The target was a tetratricopeptide repeat protein from Bacillota.

Target sequence: MENIKSYFSFENESKLEGEEIYTLLTEVSILEAEGILSEQNIDVSNIYFKLLSQVQYLESDFERNQDEIAYIYHLIGYYVGLFLHPFNGDEVAINYINRAILIEKNEERVNKYKETIKMIKEEL

Starting antibody Fv, numbered sequentially along each chain: VH: QVQLQESGPGLVKPSETLSLTCTVSGGSISLIIKTWGWIRQPPGKGLEWIGSIYPFDIILYNPSLKSRVTISVDTSKNQFSLKMNSMTAADTAVYYCARHIWKRRRRGFGRRRTYKDYWGQGTLVTVSS VL: QSALTQPPSVSGAPGQRVAISCTGSSANIGANQYVHWYQQLPRTAPKLLIYGNNQRPSGVPDRFSGSQSGTSASLVITGLQPEDEADYFCQSFDLENLARVFGTGTKVTVL

Predicted starting complex, target first:
Amino acid sequence: MENIKSYFSFENESKLEGEEIYTLLTEVSILEAEGILSEQNIDVSNIYFKLLSQVQYLESDFERNQDEIAYIYHLIGYYVGLFLHPFNGDEVAINYINRAILIEKNEERVNKYKETIKMIKEEL
Amino acid sequence: QVQLQESGPGLVKPSETLSLTCTVSGGSISLIIKTWGWIRQPPGKGLEWIGSIYPFDIILYNPSLKSRVTISVDTSKNQFSLKMNSMTAADTAVYYCARHIWKRRRRGFGRRRTYKDYWGQGTLVTVSS
Amino acid sequence: QSALTQPPSVSGAPGQRVAISCTGSSANIGANQYVHWYQQLPRTAPKLLIYGNNQRPSGVPDRFSGSQSGTSASLVITGLQPEDEADYFCQSFDLENLARVFGTGTKVTVL
């Protein structure tokens, strides 16, 4: 199994498509729940920048990749708003999650994205 | 204040299935940022993690127990549960449910998080004929 | 996959210093995974004593401290008190097994 730390390094040129995106969400969620994505294990800025490049790659074929793009928009907002906390991060996060909501077709996933927004606002 | 309480049978026969429930009060089960788990401790021995529900419906299990353990959640009842098949005398232990979270600090220059851990009081399960 | 290794017991007189080691591997503590410490008094649930290698929760006396280096962690109790007689467990996360892992436990005896 490729180490998730390696995937998010600046040296890793791998791109993910299709079901690999959802595997990424699984691994990242576990690591964050255990505090691994904090300053001690993985530079959270690397995660943010890798997700930006990953989503831009998928956006080149929006019609094919719409579900995956929504997932990554939500993941970007999740990390910015709950973990990275940059200047004006809550607004940046909510904007990304709103993009996910706008393009997501699955109502169950839309409800989860809204729950993330609620959590960001409650932690303020 | 969040409280966790284990419930289930205290006695299980060999080869049967253990079924335990953890009831959460003083707060709701959140599956976005909190982790909900089961830990056991044989009498006079150490702690063994059984498995946990992670954010986004992910469930991890102790590899040595994975083949016979199922953890589930019922958010409408504010409960999560443990089923363990094929019980033997070696499974006699106190079973704990627990919740843990890395909580964000509200303000300050640092964005450090604190770790919070809530445990039930535990329930003894004896496997005996 | 395994337990983190702790000494079975350590002892000290009141007021003395004791240290408890917790040895893991490159898959857990050596992969910069946090170490948490739990104190367990007889017939009670474990209580979080140290989190994130070296942080004390509210209400934990400053005579308890933690550290981490390489594949190992350490819990130090200074000014040992009779009420510190308990079992102590370290806990980390193993990246190869994707599993929480506890230490084998250390009984602290106050002489």

All structures and binding effects described here were predicted by computation, and none was measured.

The first mutant combined heavy-chain Y54R and R112S, and it came out far behind the starting design in the prediction. Heavy-chain Tyr54 had rested against Ile30, Ala33 and Glu34 of a target helix and hydrogen-bonded to Glu34, whereas heavy-chain Arg112 had no persistent contact. The mutant could not be placed on the target with confidence. A long, charged side chain may have suited that partly nonpolar surface poorly, although the two mutations were not separated.

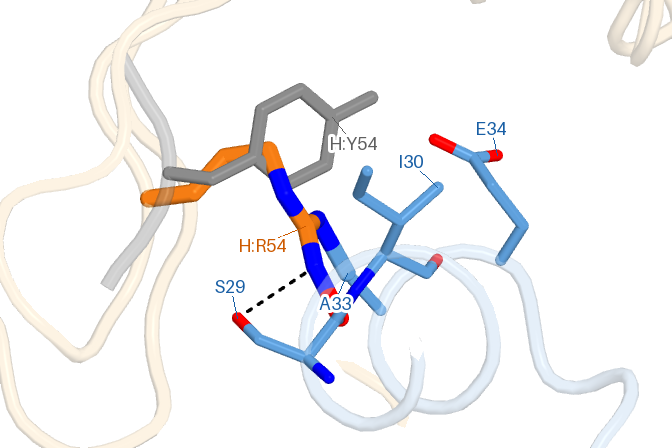
Heavy-chain Y54R near target Ile30, Ala33 and Glu34, with the old side chain in gray, the new one in orange and target residues in blue. Throughout, dashed lines are the polar contacts of just the one model drawn; the discussion ignores those that don't recur across predictions.

Heavy-chain L60I, R104G and R111L together left predicted affinity essentially unchanged. Ile60 lay against the target's Ile30 just as leucine had. Gly104 gave up the arginine's hydrogen bond to target His85 and its packing with His85 and Glu123, while Leu111 only grazed the target. New contacts, from light-chain Tyr34 to target Glu39 and from light-chain Leu95 to target Met1, may have offset the loss. The starting design remained the running best.

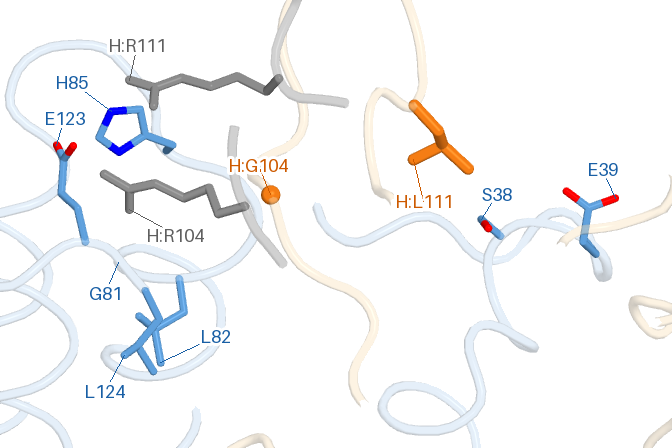
Heavy-chain R104G and R111L with target Ser38, Glu39, His85 and Glu123.

With heavy-chain I33S and R106F, the design again scored about level with the start. The small serine lost the isoleucine's contact with target Met119, and Phe106 found no lasting partner where arginine had brushed target Glu123. Heavy-chain Ile32 and Ile58 also lost some packing, while light-chain Leu95 reached target Met1. The contacts did not explain why these losses cost so little, and neither mutation was kept.

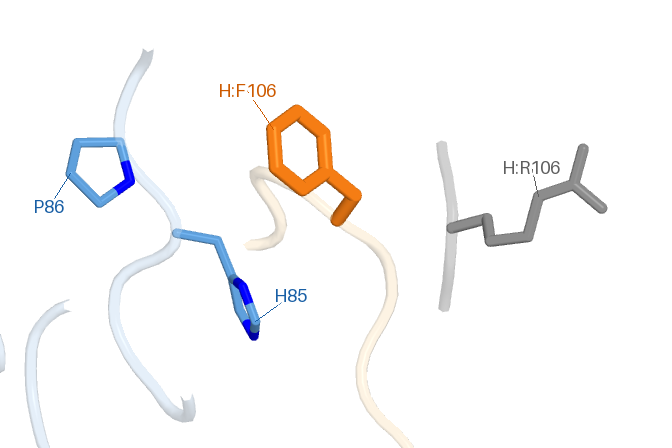
Heavy-chain R106F near target His85 and Pro86, with the old binder laid onto the new pose.

Light-chain R100K, on its own, was computed to be roughly neutral and was not carried forward. Lysine preserved the salt bridge to the target's Glu34, though not the arginine's packing against it, and light-chain Tyr34 picked up target Glu39. The positive charge seemed to matter more here than the shape of the group carrying it.

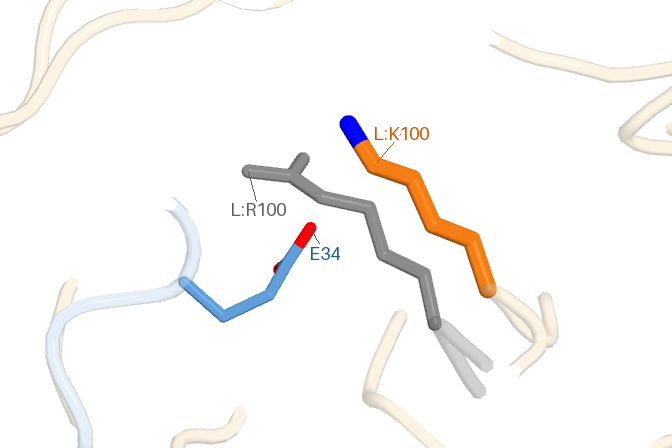
Light-chain R100K beside target Glu34.

For light-chain N32D, predicted affinity increased, and this mutant became the running best. The local change was modest: asparagine had skimmed target Gln40, and aspartate skimmed Glu39 and Gln40. The clearer gains lay elsewhere, as heavy-chain Ile33 met target Phe83, heavy-chain Arg107 formed a salt bridge with target Asp90, and light-chain Leu95 reached target Met1. The single mutation earned the credit, but its own contacts offered no obvious mechanism.

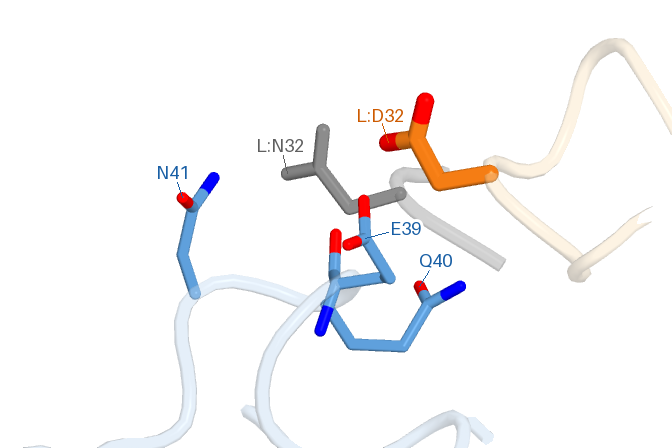
Light-chain N32D with target Glu39, Gln40 and Asn41.

Heavy-chain W102V scored below the running best and was dropped. The tryptophan had covered target Glu34 and Gly35 and hydrogen-bonded to the Glu34 backbone. Valine, much smaller and with no side-chain donor, kept only Gly35. Heavy-chain Tyr115 took up a bond to that backbone, but the salt bridge from heavy-chain Arg107 to target Asp90 disappeared. The indole probably suited this helix end because it provided both a broad face and a hydrogen-bond donor.

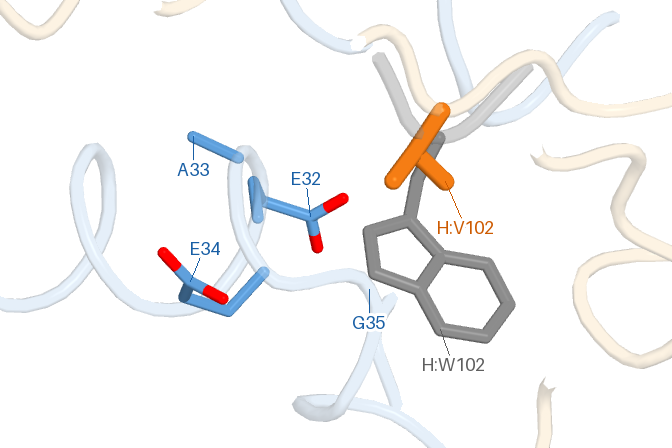
Heavy-chain W102V with target Glu32, Ala33, Glu34 and Gly35.

Combining heavy-chain K103R and R111L with light-chain L95I made no appreciable difference to the prediction. Heavy-chain Arg103 bonded to the backbone of the target's terminal Leu124, which lysine had only approached, and neighboring arginines gained hydrogen bonds too. Heavy-chain Leu111 hardly met the target, light-chain Ile95 let go of target Met1, and salt bridges to target Asp90 and Glu32 were lost. The arginine-rich loop appeared to have traded polar contacts for others of similar worth, and the running best stood.

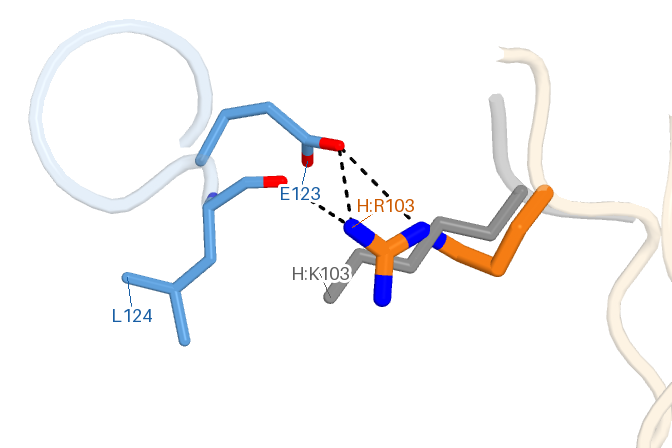
Heavy-chain K103R beside target Glu123 and Leu124.

A mutant carrying heavy-chain F56L and R113P and light-chain Y34F came out ahead in the prediction, and all three mutations were kept. The pose shifted. Heavy-chain Phe56 had contacted target Ser29, His74, Leu75 and Tyr78, whereas leucine settled on Tyr78 alone. Heavy-chain Pro113 lay against target Ser38, replacing the arginine's salt bridge and backbone bond to Glu32. Light-chain Phe34 still rested on target Gly35 and Glu39, without the tyrosine's hydrogen bond. These mostly diminished contacts did not account for the gain; a better overall seating was possible, but no single mutation could be credited.

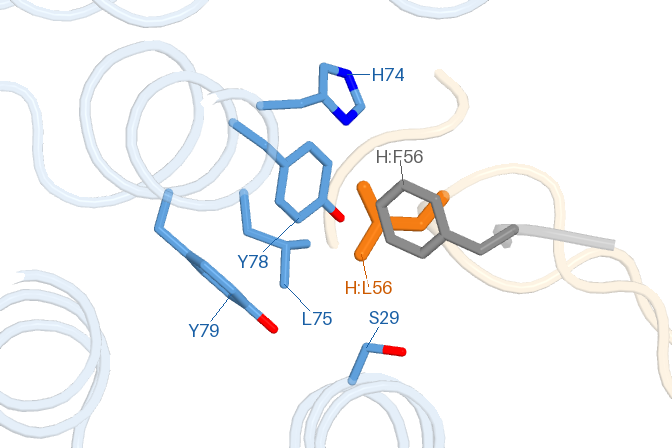
Heavy-chain F56L among target Ser29, His74, Leu75 and Tyr78.

Predicted affinity decreased with heavy-chain I33R and R105I plus light-chain L95I, so the running best was unchanged. Heavy-chain Arg33 exchanged the isoleucine's packing on target Phe83 for a hydrogen bond to the Leu82 backbone. Heavy-chain position 105 stayed free of the target, and light-chain Ile95 reached target Met1. The binder also moved, drawing heavy-chain Pro55 and Leu56 to target Ser29 and breaking a salt bridge between heavy-chain Arg104 and target Glu32. That rearrangement may have cost more than it returned.

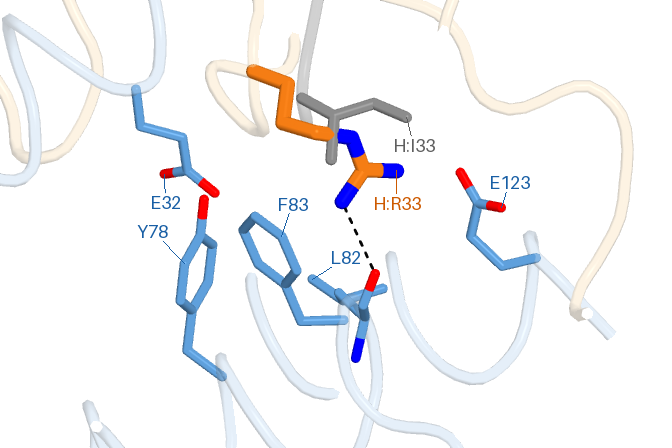
Heavy-chain I33R with target Tyr78, Leu82, Phe83 and Glu123.

Heavy-chain Y54R and L60R with light-chain L95K were computed to be strongly unfavorable and were discarded. No reliable pose emerged. Heavy-chain Tyr54 and Leu60 had both lain on the target's Ile30, while light-chain Leu95 had only brushed target Leu31. Crowding positive charges around this hydrophobic patch was a plausible cause. Both mutants containing Y54R had now lost a defined pose, which cast suspicion on that arginine without isolating it.

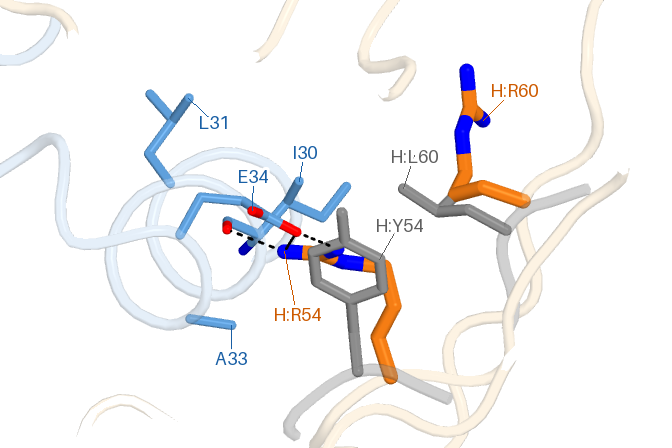
Heavy-chain Y54R and L60R near target Ile30, Leu31, Ala33 and Glu34.

The pairing of heavy-chain H100R and P113L scored below the running best and was not retained. Histidine had made no sustained contact, and arginine only just reached target Glu34. Leu113 sat loosely by target Gly35 and Ser38, where proline had nestled against Ser38. In the altered pose, heavy-chain Trp102 bonded to target Glu32 instead of the Glu34 backbone, heavy-chain Pro55 left target Ala33, and heavy-chain Ile33 left target Phe83. The larger side chains may have displaced their well-seated neighbors.

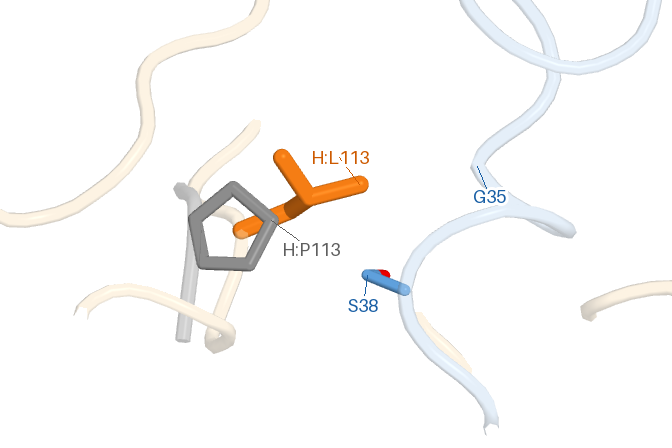
Heavy-chain P113L near target Gly35 and Ser38, with the old binder laid onto the new pose.

Heavy-chain I33R and T35V with light-chain A31P were computed to be favorable, giving a new running best. This time heavy-chain Arg33 kept the isoleucine's contact with target Phe83, extended along Tyr78 and Leu82, bonded through its backbone to Tyr78, and formed a salt bridge with Glu123. Such a site can suit arginine, with its nonpolar stem and charged tip. Heavy-chain Val35, like threonine, only grazed target Ala33. Light-chain Pro31 gained a backbone hydrogen bond to target Gln40, where alanine had no contact, and light-chain Phe93 added target Leu31. Given its earlier showing, the value of I33R apparently depended on the accompanying mutations.

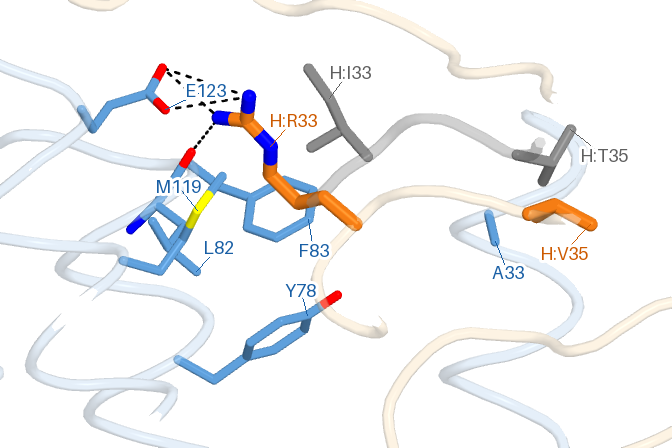
Heavy-chain I33R and T35V with target Ala33, Tyr78, Leu82, Phe83 and Glu123.

With heavy-chain L56Y and H100R and light-chain P31D, predicted affinity decreased sharply, and the running best was retained. Heavy-chain Tyr56 leaned on target Leu25 and Tyr78, where leucine had by now been only loosely engaged. Heavy-chain Arg100 turned the histidine's faint contacts into a salt bridge with target Glu34 and a bond to the Ala33 backbone. Light-chain Asp31, however, lost the bond to target Gln40, and the binder shifted, pulling heavy-chain Arg33, Pro55 and Ile58 off target Phe83, Ala33 and Ile30, respectively. The attractive new contacts seemed to come at the expense of the established packing.

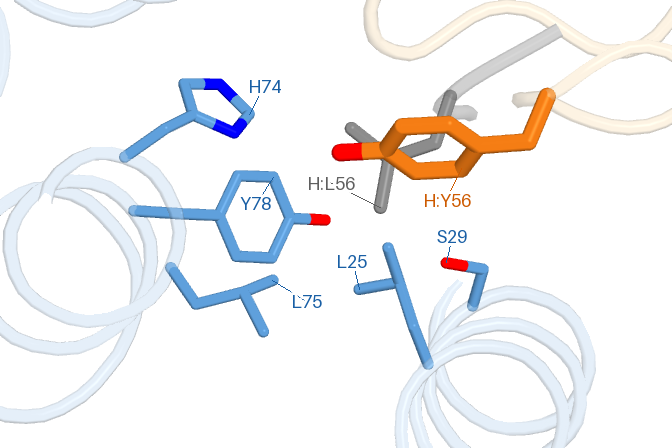
Heavy-chain L56Y with target Leu25, Ser29, His74, Leu75 and Tyr78.

Heavy-chain H100K with light-chain D32Q came out far behind in the prediction and was set aside. Lysine engaged target Ala33 and Glu34 as arginine had, and again the pose moved, with heavy-chain Arg33 and Pro55 losing the same packing and Trp102 losing its backbone bond. In the running best, light-chain Asp32 had acquired a salt bridge to target Lys5 and a hydrogen bond to Gln40; neutral glutamine kept neither. Either mutation could have contributed, though every long cation tried at heavy-chain position 100 had accompanied a shifted pose and a poorer result.

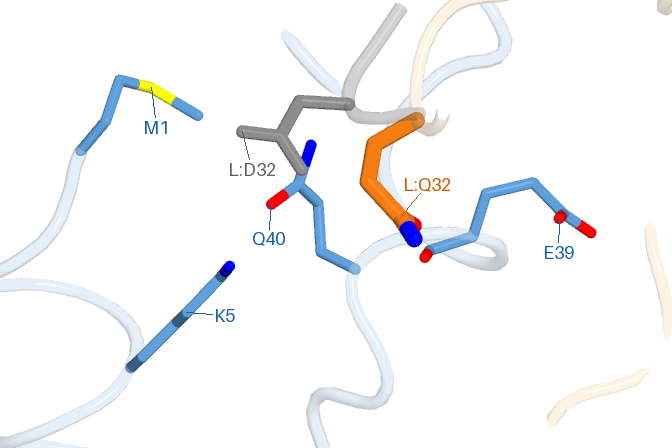
Light-chain D32Q with target Met1, Lys5, Glu39 and Gln40.

Light-chain D32L alone was computed to be unfavorable, so aspartate stayed. Leucine lay against target Met1 and Asn41 and made a backbone hydrogen bond to Asn41, but it gave up the interactions with Lys5 and Gln40. Nearby, light-chain Pro31 lost its bond to target Gln40 and light-chain Phe34 left target Glu39. Since aspartate had also bettered asparagine, the negative charge was probably what this position needed.

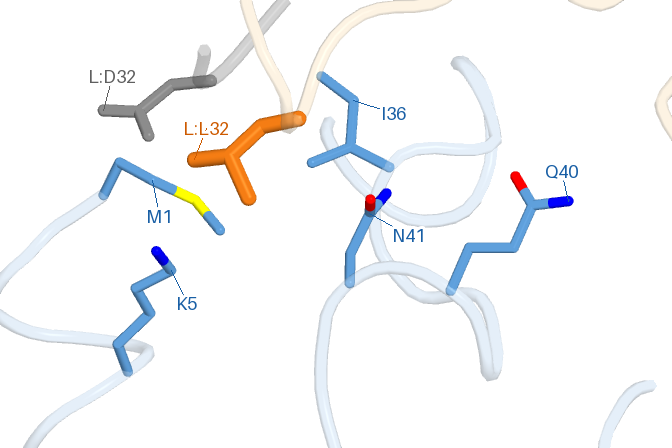
Light-chain D32L with target Met1, Lys5, Gln40 and Asn41.

Heavy-chain S30D and Y54N scored above the running best, and both were kept. Asp30 rested on target Met119, which serine had only skimmed. Asn54 surrendered the tyrosine's packing and its bond to target Glu34, retaining slight contact with Ile30 and Ala33. Meanwhile heavy-chain His100 hydrogen-bonded to Glu34 and the backbone of heavy-chain Ile32 bonded to target Tyr78, although heavy-chain Arg33 slipped off target Phe83. A smaller residue at position 54 may have let its neighbors settle, but the two mutations were not tested apart. The ring was evidently dispensable here, so the earlier Y54R results more likely reflected arginine's length or charge, or the accompanying mutations.

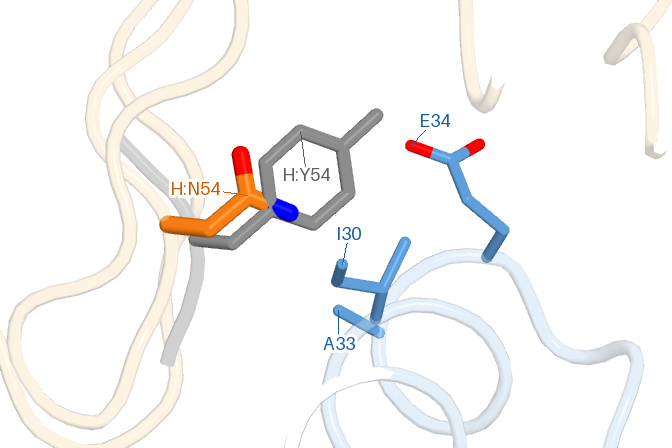
Heavy-chain Y54N beside target Ile30, Ala33 and Glu34.

That mutant was the best overall, with a confidently modelled interface and a predicted affinity far above that of the start. It carried heavy-chain S30D, I33R, T35V, Y54N, F56L and R113P, and light-chain A31P, N32D and Y34F.

Final design: VH: QVQLQESGPGLVKPSETLSLTCTVSGGSIDLIRKVWGWIRQPPGKGLEWIGSINPLDIILYNPSLKSRVTISVDTSKNQFSLKMNSMTAADTAVYYCARHIWKRRRRGFGRRPTYKDYWGQGTLVTVSS VL: QSALTQPPSVSGAPGQRVAISCTGSSANIGPDQFVHWYQQLPRTAPKLLIYGNNQRPSGVPDRFSGSQSGTSASLVITGLQPEDEADYFCQSFDLENLARVFGTGTKVTVL

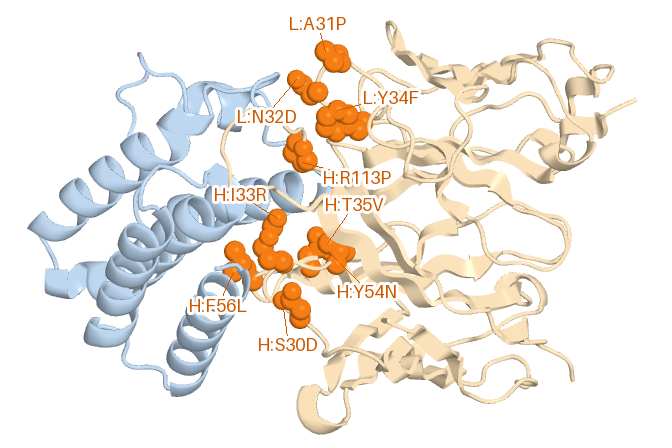
The final complex, with the target in pale blue, the binder in pale orange and side chains that differ from the start as orange spheres.

Taken together, the predictions favored nonpolar side chains around the target's Ile30, supplied by heavy-chain Ile58 and Leu60 and light-chain Phe93 and Leu98, with heavy-chain Pro55 on target Ala33. Target Glu34 was well served by a cation at light-chain position 100, either arginine or lysine, by heavy-chain His100, and by the large ring and donor of heavy-chain Trp102. On the surface formed by target Tyr78, Leu82 and Met119, the best design placed the hydrocarbon of heavy-chain Ile32, Leu56 and the stem of Arg33, with Asp30 also against Met119. Complementary charges completed the interface: light-chain Asp32 with target Lys5, heavy-chain Asp57 with target Lys112, and heavy-chain Arg104 and Arg106 with target Glu32 and Asp90, although those arginines had been replaceable in early mutants.

The predictions argued against shrinking heavy-chain Trp102 or removing the charge of light-chain Asp32. Less directly, because these were tried only in combinations, they disfavored arginine at heavy-chain positions 54 and 60 and arginine or lysine at heavy-chain position 100. Even on this acidic target, a new salt bridge was not favored when the surrounding packing was lost with it.